Researcher: The target is a HIT domain-containing protein from the Terrabacteria group, and the binder is a 124-residue nanobody.

Target sequence: MDCLFCKMIKGDVPCKKIYEDDLVIGILDLYPDSDGHTLIIPKEHYEDLTKIPNELLIHINDVVKEIMPTLMDKMKAKSFSTRVNYGESQAIKHYHMHLLPNYHMKPVTIKQDEAYDILKDVFKSN

Starting nanobody: QVQLVESGGGLVQAGDSLTLSCAASGRTSSLKAMGWFRQHPGKEREFVASIYLSSGITYYADSVKGRFTISRDDVKNMVYLQMNSLKPEDTAVYYCAAALRLGSAREPDNYDYWGQGTQVTVSS

Predicted starting complex, target first:
Amino acid sequence: MDCLFCKMIKGDVPCKKIYEDDLVIGILDLYPDSDGHTLIIPKEHYEDLTKIPNELLIHINDVVKEIMPTLMDKMKAKSFSTRVNYGESQAIKHYHMHLLPNYHMKPVTIKQDEAYDILKDVFKSN
Amino acid sequence: QVQLVESGGGLVQAGDSLTLSCAASGRTSSLKAMGWFRQHPGKEREFVASIYLSSGITYYADSVKGRFTISRDDVKNMVYLQMNSLKPEDTAVYYCAAALRLGSAREPDNYDYWGQGTQVTVSS
Repeated sequence: MDCLFCKMIKGDVPCKKIYEDDLVIGILDLYPDSDGHTLIIPKEHYEDLTKIPNELLIHINDVVKEIMPTLMDKMKAKSFSTRVNYGESQAIKHYHMHLLPNYHMKPVTIKQDEAYDILKDVFKSN
Repeated sequence: QVQLVESGGGLVQAGDSLTLSCAASGRTSSLKAMGWFRQHPGKEREFVASIYLSSGITYYADSVKGRFTISRDDVKNMVYLQMNSLKPEDTAVYYCAAALRLGSAREPDNYDYWGQGTQVTVSS
């Protein structure tokens, strides 16, 4: 399979992972739209919203509920948005949810590497 | 604070079935996952099965897949491990565990609360 996210999950392509559990990873977006812009990506490949099982959507929302307060705190955010693209706006055809602290409320102020230094050990499960 | 109490262990013959139960009490509304681990004599605890409490998604160790089933009863705050086609190598102390975080449900270090354990012995 020629999927960038699948390659990242297998370890064949590097990524800045800040969260992982048995079902999903959380990585920083390479070109962030807000400080701490994160992608939640299921380890199993589902092309888009119409393909992913509902149970996994529940799990992804649970992950967001668990990490959002700390992600906002570390990015000094006072607002939080999630976004799921479908169709032409979905650049990589592997379902993923965007987490966007302060989206459209504040400009991006730190690079991906700086966000990673802040977040890399924050959500580790051991 | 959460307390976990296992029951249902015992001595059985190879090929038999057994159901373990885990009762959770206390502030259980904050739990995200529950699972079963086992410890063979002289070995570290190993993962058996887990369930994410909100989504219901389950995960099994390869050694038990197809033979064991984890399930839950949210009303009673109970988690069960149905063990079928038991083998002598399943002999171990079985522990119920519960986690406050989603994390890796296969890793013992992700779990915040542990039961006392219940012995399962499978004779050939």

What is the site like?

Modeller: It combines a helical face, running from target Glu55 to Glu66, with a strand and loop from Tyr19 to Leu23 and the terminal Ser125 and Asn126. Numbering is sequential along each chain, without an antibody scheme. All structures and binding effects here come from computation rather than measurement.

Researcher: What happens on changing binder asparagine 110 to aspartate, in CDR3?

Modeller: Predicted binding is greatly reduced. Asn110 only grazes target Ser125, yet the mutant cannot be placed reliably on the target. A negative charge may be unwelcome near this acidic site, though the contacts do not establish that. The starting design remains the running best.

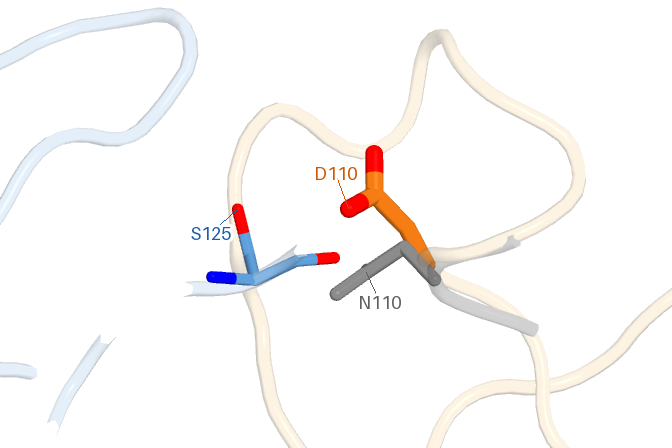
Asparagine 110 to aspartate is overlaid on the earlier pose near target Ser125, with the old side chain gray, the new one orange and target residues blue. In every panel, a dashed line is a polar contact in that particular model; a bond that most other predictions lack is treated as absent in the text.

Researcher: And serine 104 to lysine, in the same loop?

Modeller: This mutant is a better predicted binder and becomes the running best. Ser104 hydrogen-bonds to target Asp22, whereas Lys104 lies against Glu20 and Asp21 and forms a salt bridge with Glu20. A long, positive side chain plausibly suits this run of carboxylates.

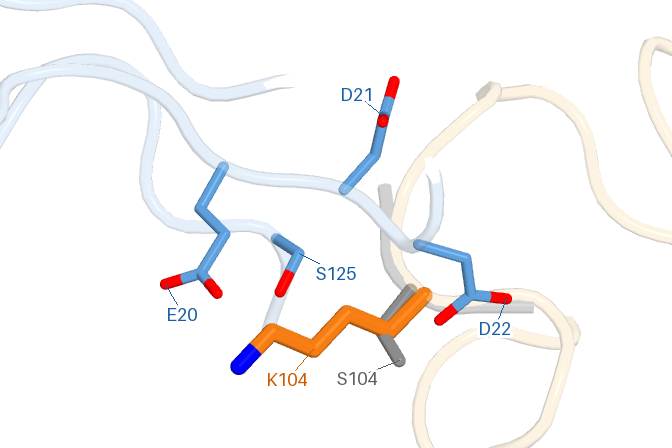
Serine 104 to lysine is shown with target Glu20, Asp21, Asp22 and Ser125.

Researcher: What about serine 55 to alanine, in CDR2?

Modeller: The predicted effect is positive, and the substitution is kept. Both residues rest against target Ile58 and His59, so a methyl group may suit this partly nonpolar patch better than a hydroxyl. Elsewhere, binder Tyr59 loses its contact with target Leu23.

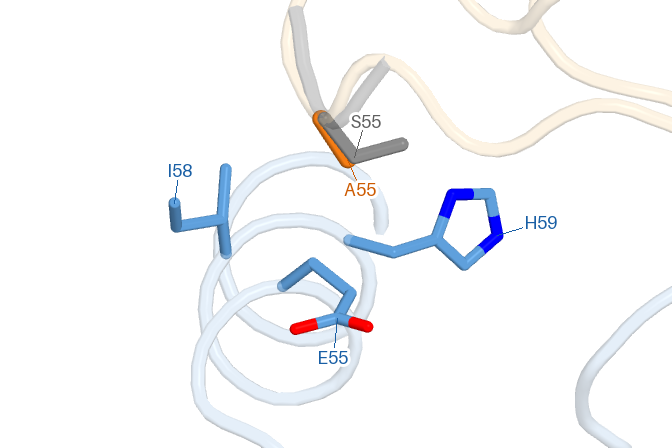
Serine 55 to alanine is shown with target Glu55, Ile58 and His59.

Researcher: How does aspartate 109 to asparagine fare, in CDR3?

Modeller: Predicted binding is essentially unchanged. Asp109 just brushes target Asn126 and the neutral amide sits more fully against it, but that closer contact brings no evident benefit. The running best keeps Asp109.

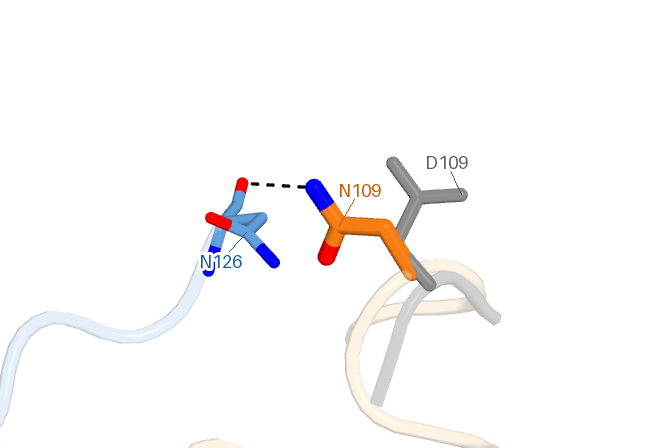
Aspartate 109 to asparagine is shown beside target Asn126.

Researcher: Suppose tyrosine 52 to arginine, in CDR2, comes with asparagine 110 to serine?

Modeller: The pair is predicted to diminish binding sharply and is dropped. Tyr52 lies against target Asp22, Leu23 and His59 and hydrogen-bonds to the Asp22 backbone. Arg52 replaces all that with a salt bridge to Asp22, while Ser110 makes no lasting contact. Binder Tyr59 regains target Leu23, but Lys104 loses its salt bridge and Arg106 its backbone hydrogen bond. Losing the aromatic ring is a plausible cause, though the substitutions are not separated.

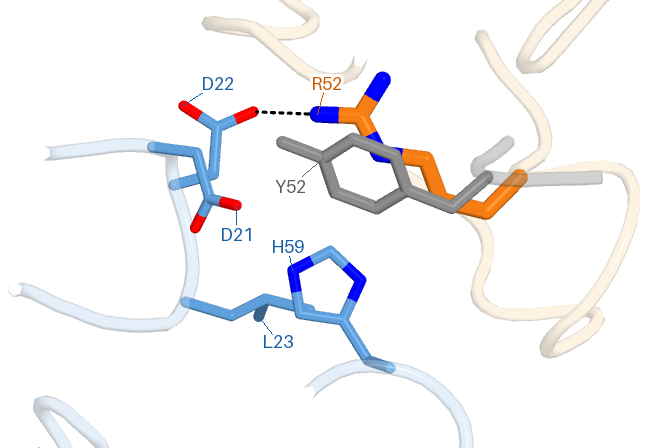
Tyrosine 52 to arginine is shown with target Asp21, Asp22, Leu23 and His59.

Researcher: What of lysine 104 to serine together with aspartate 109 to glutamate?

Modeller: That mutant is a poorer predicted binder, so neither is kept. Ser104 trades the salt bridge with target Glu20 for a hydrogen bond to Asp22. Glu109 settles against target Asn126, and binder Asn110 gains a hydrogen bond to target Ser125. The result fits the earlier preference for lysine, although glutamate may also contribute.

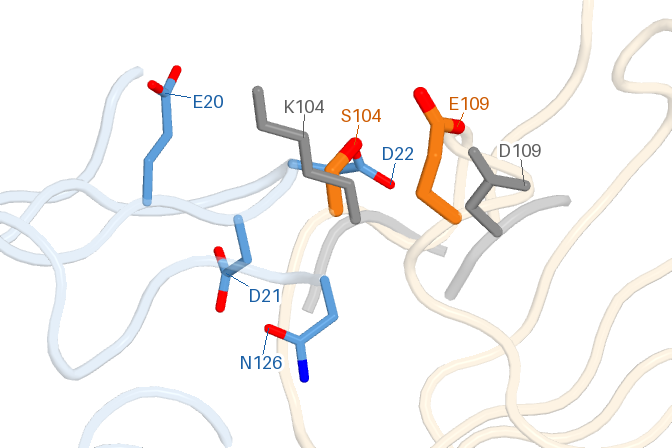
Lysine 104 to serine and aspartate 109 to glutamate are shown with target Glu20, Asp21, Asp22 and Asn126.

Researcher: And arginine 106 to glutamine, in CDR3?

Modeller: Predicted binding is reduced. Arg106 sits against target Asp22, making a salt bridge and a hydrogen bond from its own backbone. Gln106 hardly reaches Asp22, and a new hydrogen bond from binder Tyr52 to that residue apparently cannot compensate. The charge pairing probably matters, and Arg106 stays.

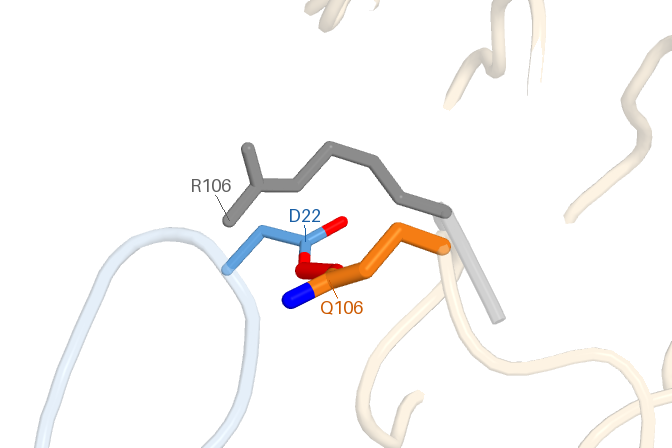
Arginine 106 to glutamine is shown beside target Asp22.

Researcher: What about tyrosine 59 to arginine in CDR2, with alanine 105 to arginine in CDR3?

Modeller: Together they are predicted to boost binding, and both enter the running best. Binder position 59 shifts its contact from target Asp22 to Leu23. Arg105 keeps alanine's backbone hydrogen bond to Asp22 and adds packing there, while Arg106 loses its own backbone bond. Extra positive charge may suit the acidic loop, but this mutant cannot apportion the credit.

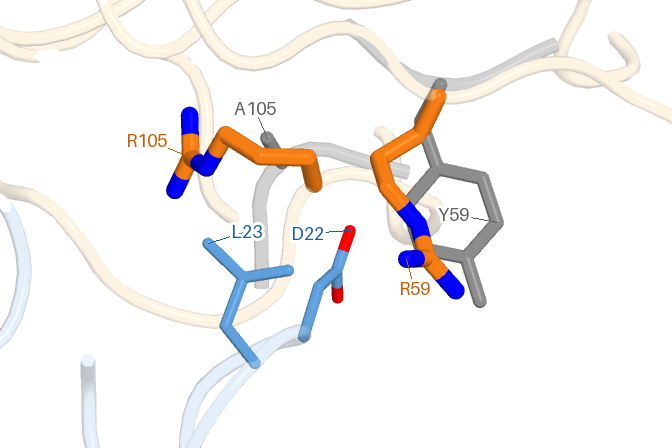
Tyrosine 59 to arginine and alanine 105 to arginine are shown with target Asp22 and Leu23.

Researcher: What does reverting arginine 59 to tyrosine do by itself?

Modeller: The predicted effect is strongly negative, so Arg59 stays. Tyrosine keeps the contact with target Leu23, adds one with Asp22 and hydrogen-bonds to its backbone, so the contacts do not explain the loss. Arg105 alone evidently does not deliver the preceding gain, and tyrosine may be a poor companion for it.

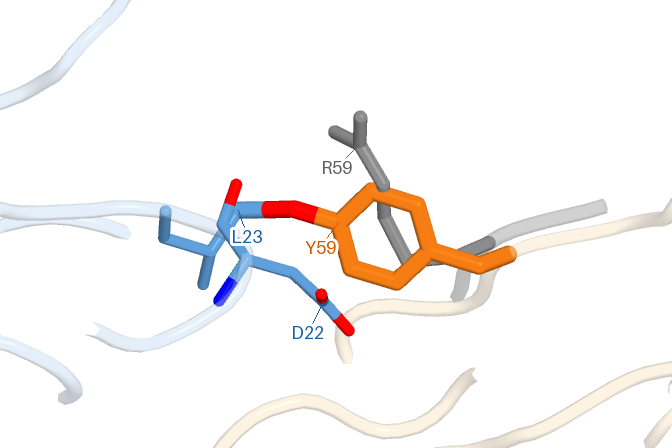
Arginine 59 to tyrosine is shown with target Asp22 and Leu23.

Researcher: How about glycine 103 to tyrosine, in CDR3?

Modeller: It is a much poorer predicted binder, and glycine is retained. Gly103 skims target Tyr19 through Asp22, as well as Asn126. Tyrosine presses against Glu20, Phe123, Lys124 and Ser125. Binder Asn110 gains a hydrogen bond to target Ser125, but Lys104 loses touch with target Asp21. The loop may need glycine's small size or flexibility to seat properly.

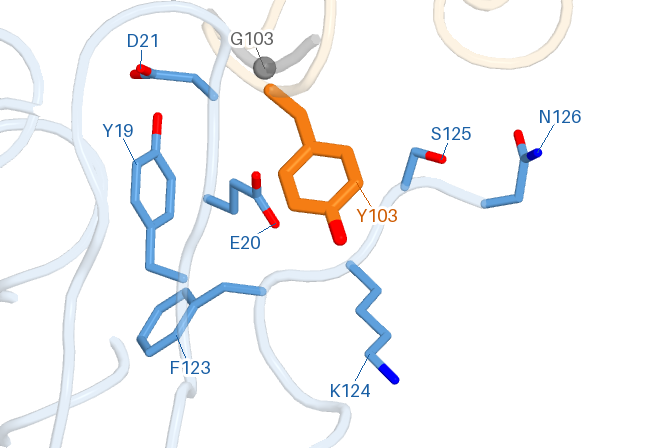
Glycine 103 to tyrosine is shown with target Tyr19 to Asp21 and Phe123 to Asn126.

Researcher: And its neighbour, leucine 102 to glutamate?

Modeller: This is predicted to diminish binding severely. Leu102 nestles among target His59, Asp62, Val63 and Glu66, and its backbone hydrogen-bonds to Glu66. With glutamate, no dependable bound arrangement emerges. It likely sacrifices hydrophobic packing while putting a negative charge beside acidic residues. Leucine stays.

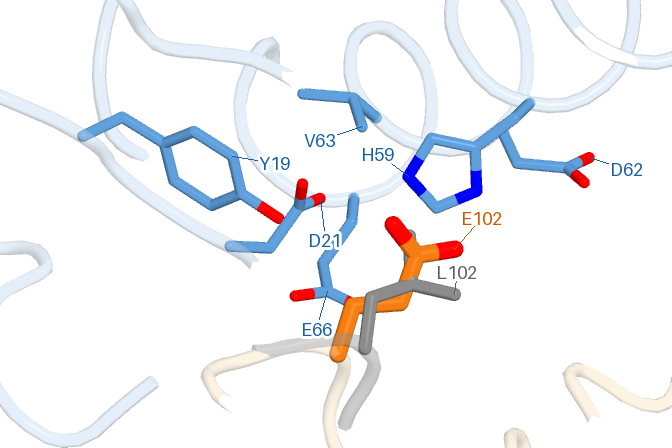
Leucine 102 to glutamate is overlaid on the earlier pose with target Tyr19, Asp21, His59, Asp62, Val63 and Glu66.

Researcher: What follows from tyrosine 52 to asparagine?

Modeller: Predicted binding is much reduced, so tyrosine remains. Asn52 only brushes target Leu23 and His59, giving up tyrosine's packing and its hydrogen bond to the Asp22 backbone, although binder Lys104 gains contact with Asp22. The ring appears to bridge the target's loop and helix in a way a short amide cannot.

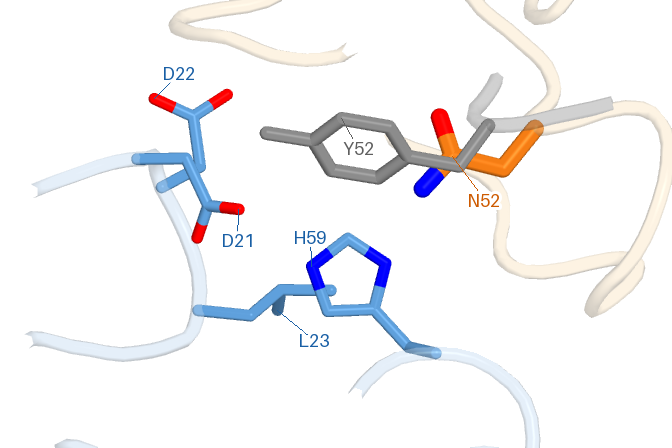
Tyrosine 52 to asparagine is shown with target Asp21, Asp22, Leu23 and His59.

Researcher: What about serine 50 to tryptophan in CDR2, plus lysine 104 to leucine and arginine 105 to phenylalanine?

Modeller: The predicted effect is large and negative, and none is kept. Trp50 reaches target Leu23 and hydrogen-bonds to Asp22, which serine only grazes. Leu104 still lies against Glu20 and Asp21 but cannot form a salt bridge, and Phe105 retains only the backbone bond to Asp22. Despite new contacts elsewhere, binder Tyr52 loses its hold on target Asp22 and Leu23. Lost charge and crowding could both contribute.

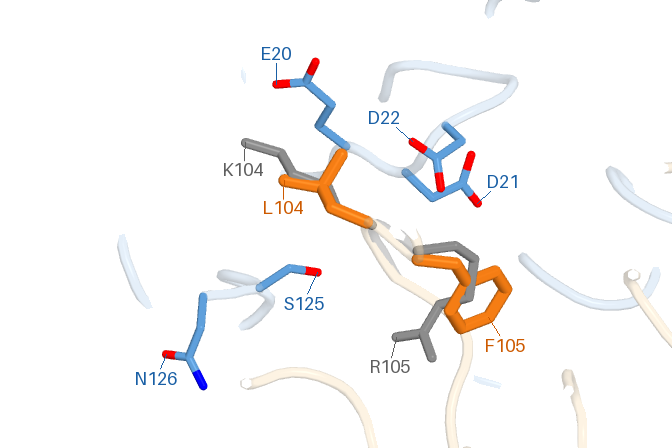
Lysine 104 to leucine and arginine 105 to phenylalanine are shown with target Glu20, Asp21, Asp22, Ser125 and Asn126.

Researcher: And alanine 55 to threonine, lysine 104 to arginine and asparagine 110 to phenylalanine?

Modeller: This mutant is a far poorer predicted binder, leaving the running best as it is. Thr55 still meets target Ile58 and His59, Arg104 preserves the Glu20 salt bridge, and Phe110 finds no stable partner. Bonding around target Asp22 rearranges: binder Arg59 gains a salt bridge and Gly103 a backbone bond, while Arg105 loses its backbone bond. These contacts identify no single cause.

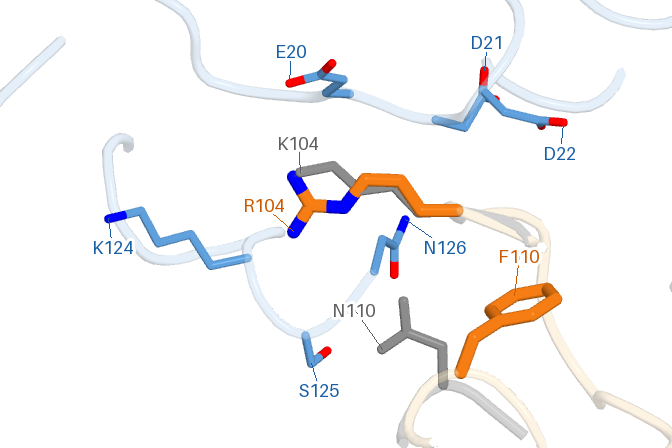
Lysine 104 to arginine and asparagine 110 to phenylalanine are shown with target Glu20 to Asp22 and Lys124 to Asn126.

Researcher: What about threonine 58 to alanine and arginine 59 to alanine in CDR2, with arginine 101 to leucine in CDR3?

Modeller: Predicted binding is improved, and all three join the running best. Binder position 58 has no persistent target contact either way, and Ala59 gives up the contact with target Leu23. Leu101 rests against target Glu66, as arginine does, and also reaches Asn126. That packing may help, but no substitution is isolated. Arginine at binder position 59 is evidently dispensable in this combination.

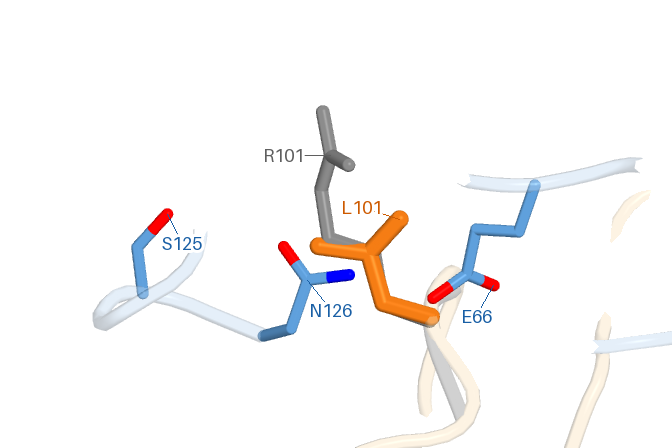
Arginine 101 to leucine is shown with target Glu66, Ser125 and Asn126.

Researcher: How does alanine 55 to glutamine fare?

Modeller: It is predicted to diminish binding greatly, so alanine stays. Gln55 keeps the contacts with target Ile58 and His59 and adds a hydrogen bond to His59, but binder Leu101 loses target Asn126. A larger polar side chain may fit poorly against the helix and shift the nanobody.

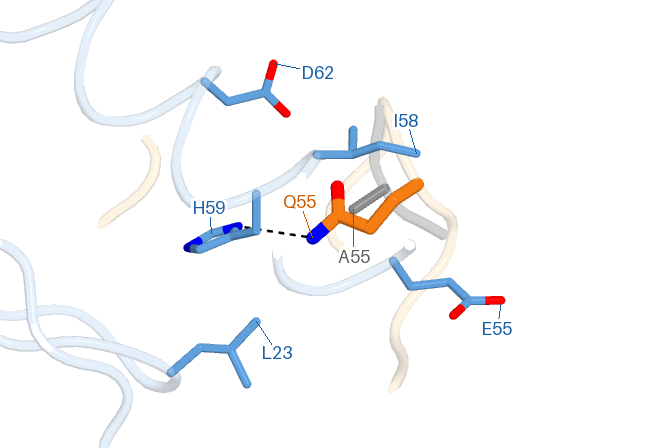
Alanine 55 to glutamine is shown with target Leu23, Glu55, Ile58, His59 and Asp62.

Researcher: Which design is best overall?

Modeller: It is the one carrying Ala55, Ala58, Ala59, Leu101, Lys104 and Arg105. It is a far better predicted binder than the start, and its interface is modelled with confidence.

Final nanobody: QVQLVESGGGLVQAGDSLTLSCAASGRTSSLKAMGWFRQHPGKEREFVASIYLSAGIAAYADSVKGRFTISRDDVKNMVYLQMNSLKPEDTAVYYCAAALLLGKRREPDNYDYWGQGTQVTVSS

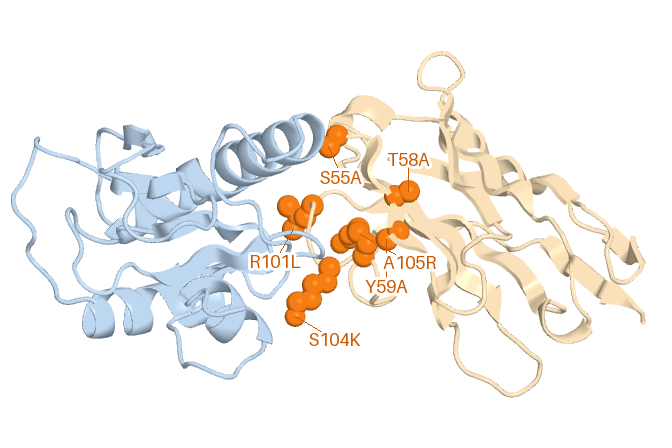
The whole final complex is shown with the target pale blue, the binder pale orange and side chains that differ from the start as orange spheres.

Researcher: What does this target want from a binder?

Modeller: Facing the target's acidic Glu20 to Asp22 stretch, the predictions favor positive side chains, especially binder Lys104 and Arg106, with the backbone of Arg105 bonding to target Asp22. Against the helix they favor hydrophobic Leu102 and small Ala55, while aromatic Tyr52 spans helix and loop. Binder Ser54 hydrogen-bonds to target Asp62, and Ile57 meets target Leu23 and Glu55, though neither position is varied. Leu101, Ala58 and Ala59 are supported only as a group.

In the binder, the predictions argue against acidic residues at 102 or 110, bulk at 55 or 103, removing the ring at 52, and tyrosine at 59 alongside Arg105. They favor matching charge and size to each patch over simply adding contacts, since several mutants gain a hydrogen bond and are still poorer predicted binders.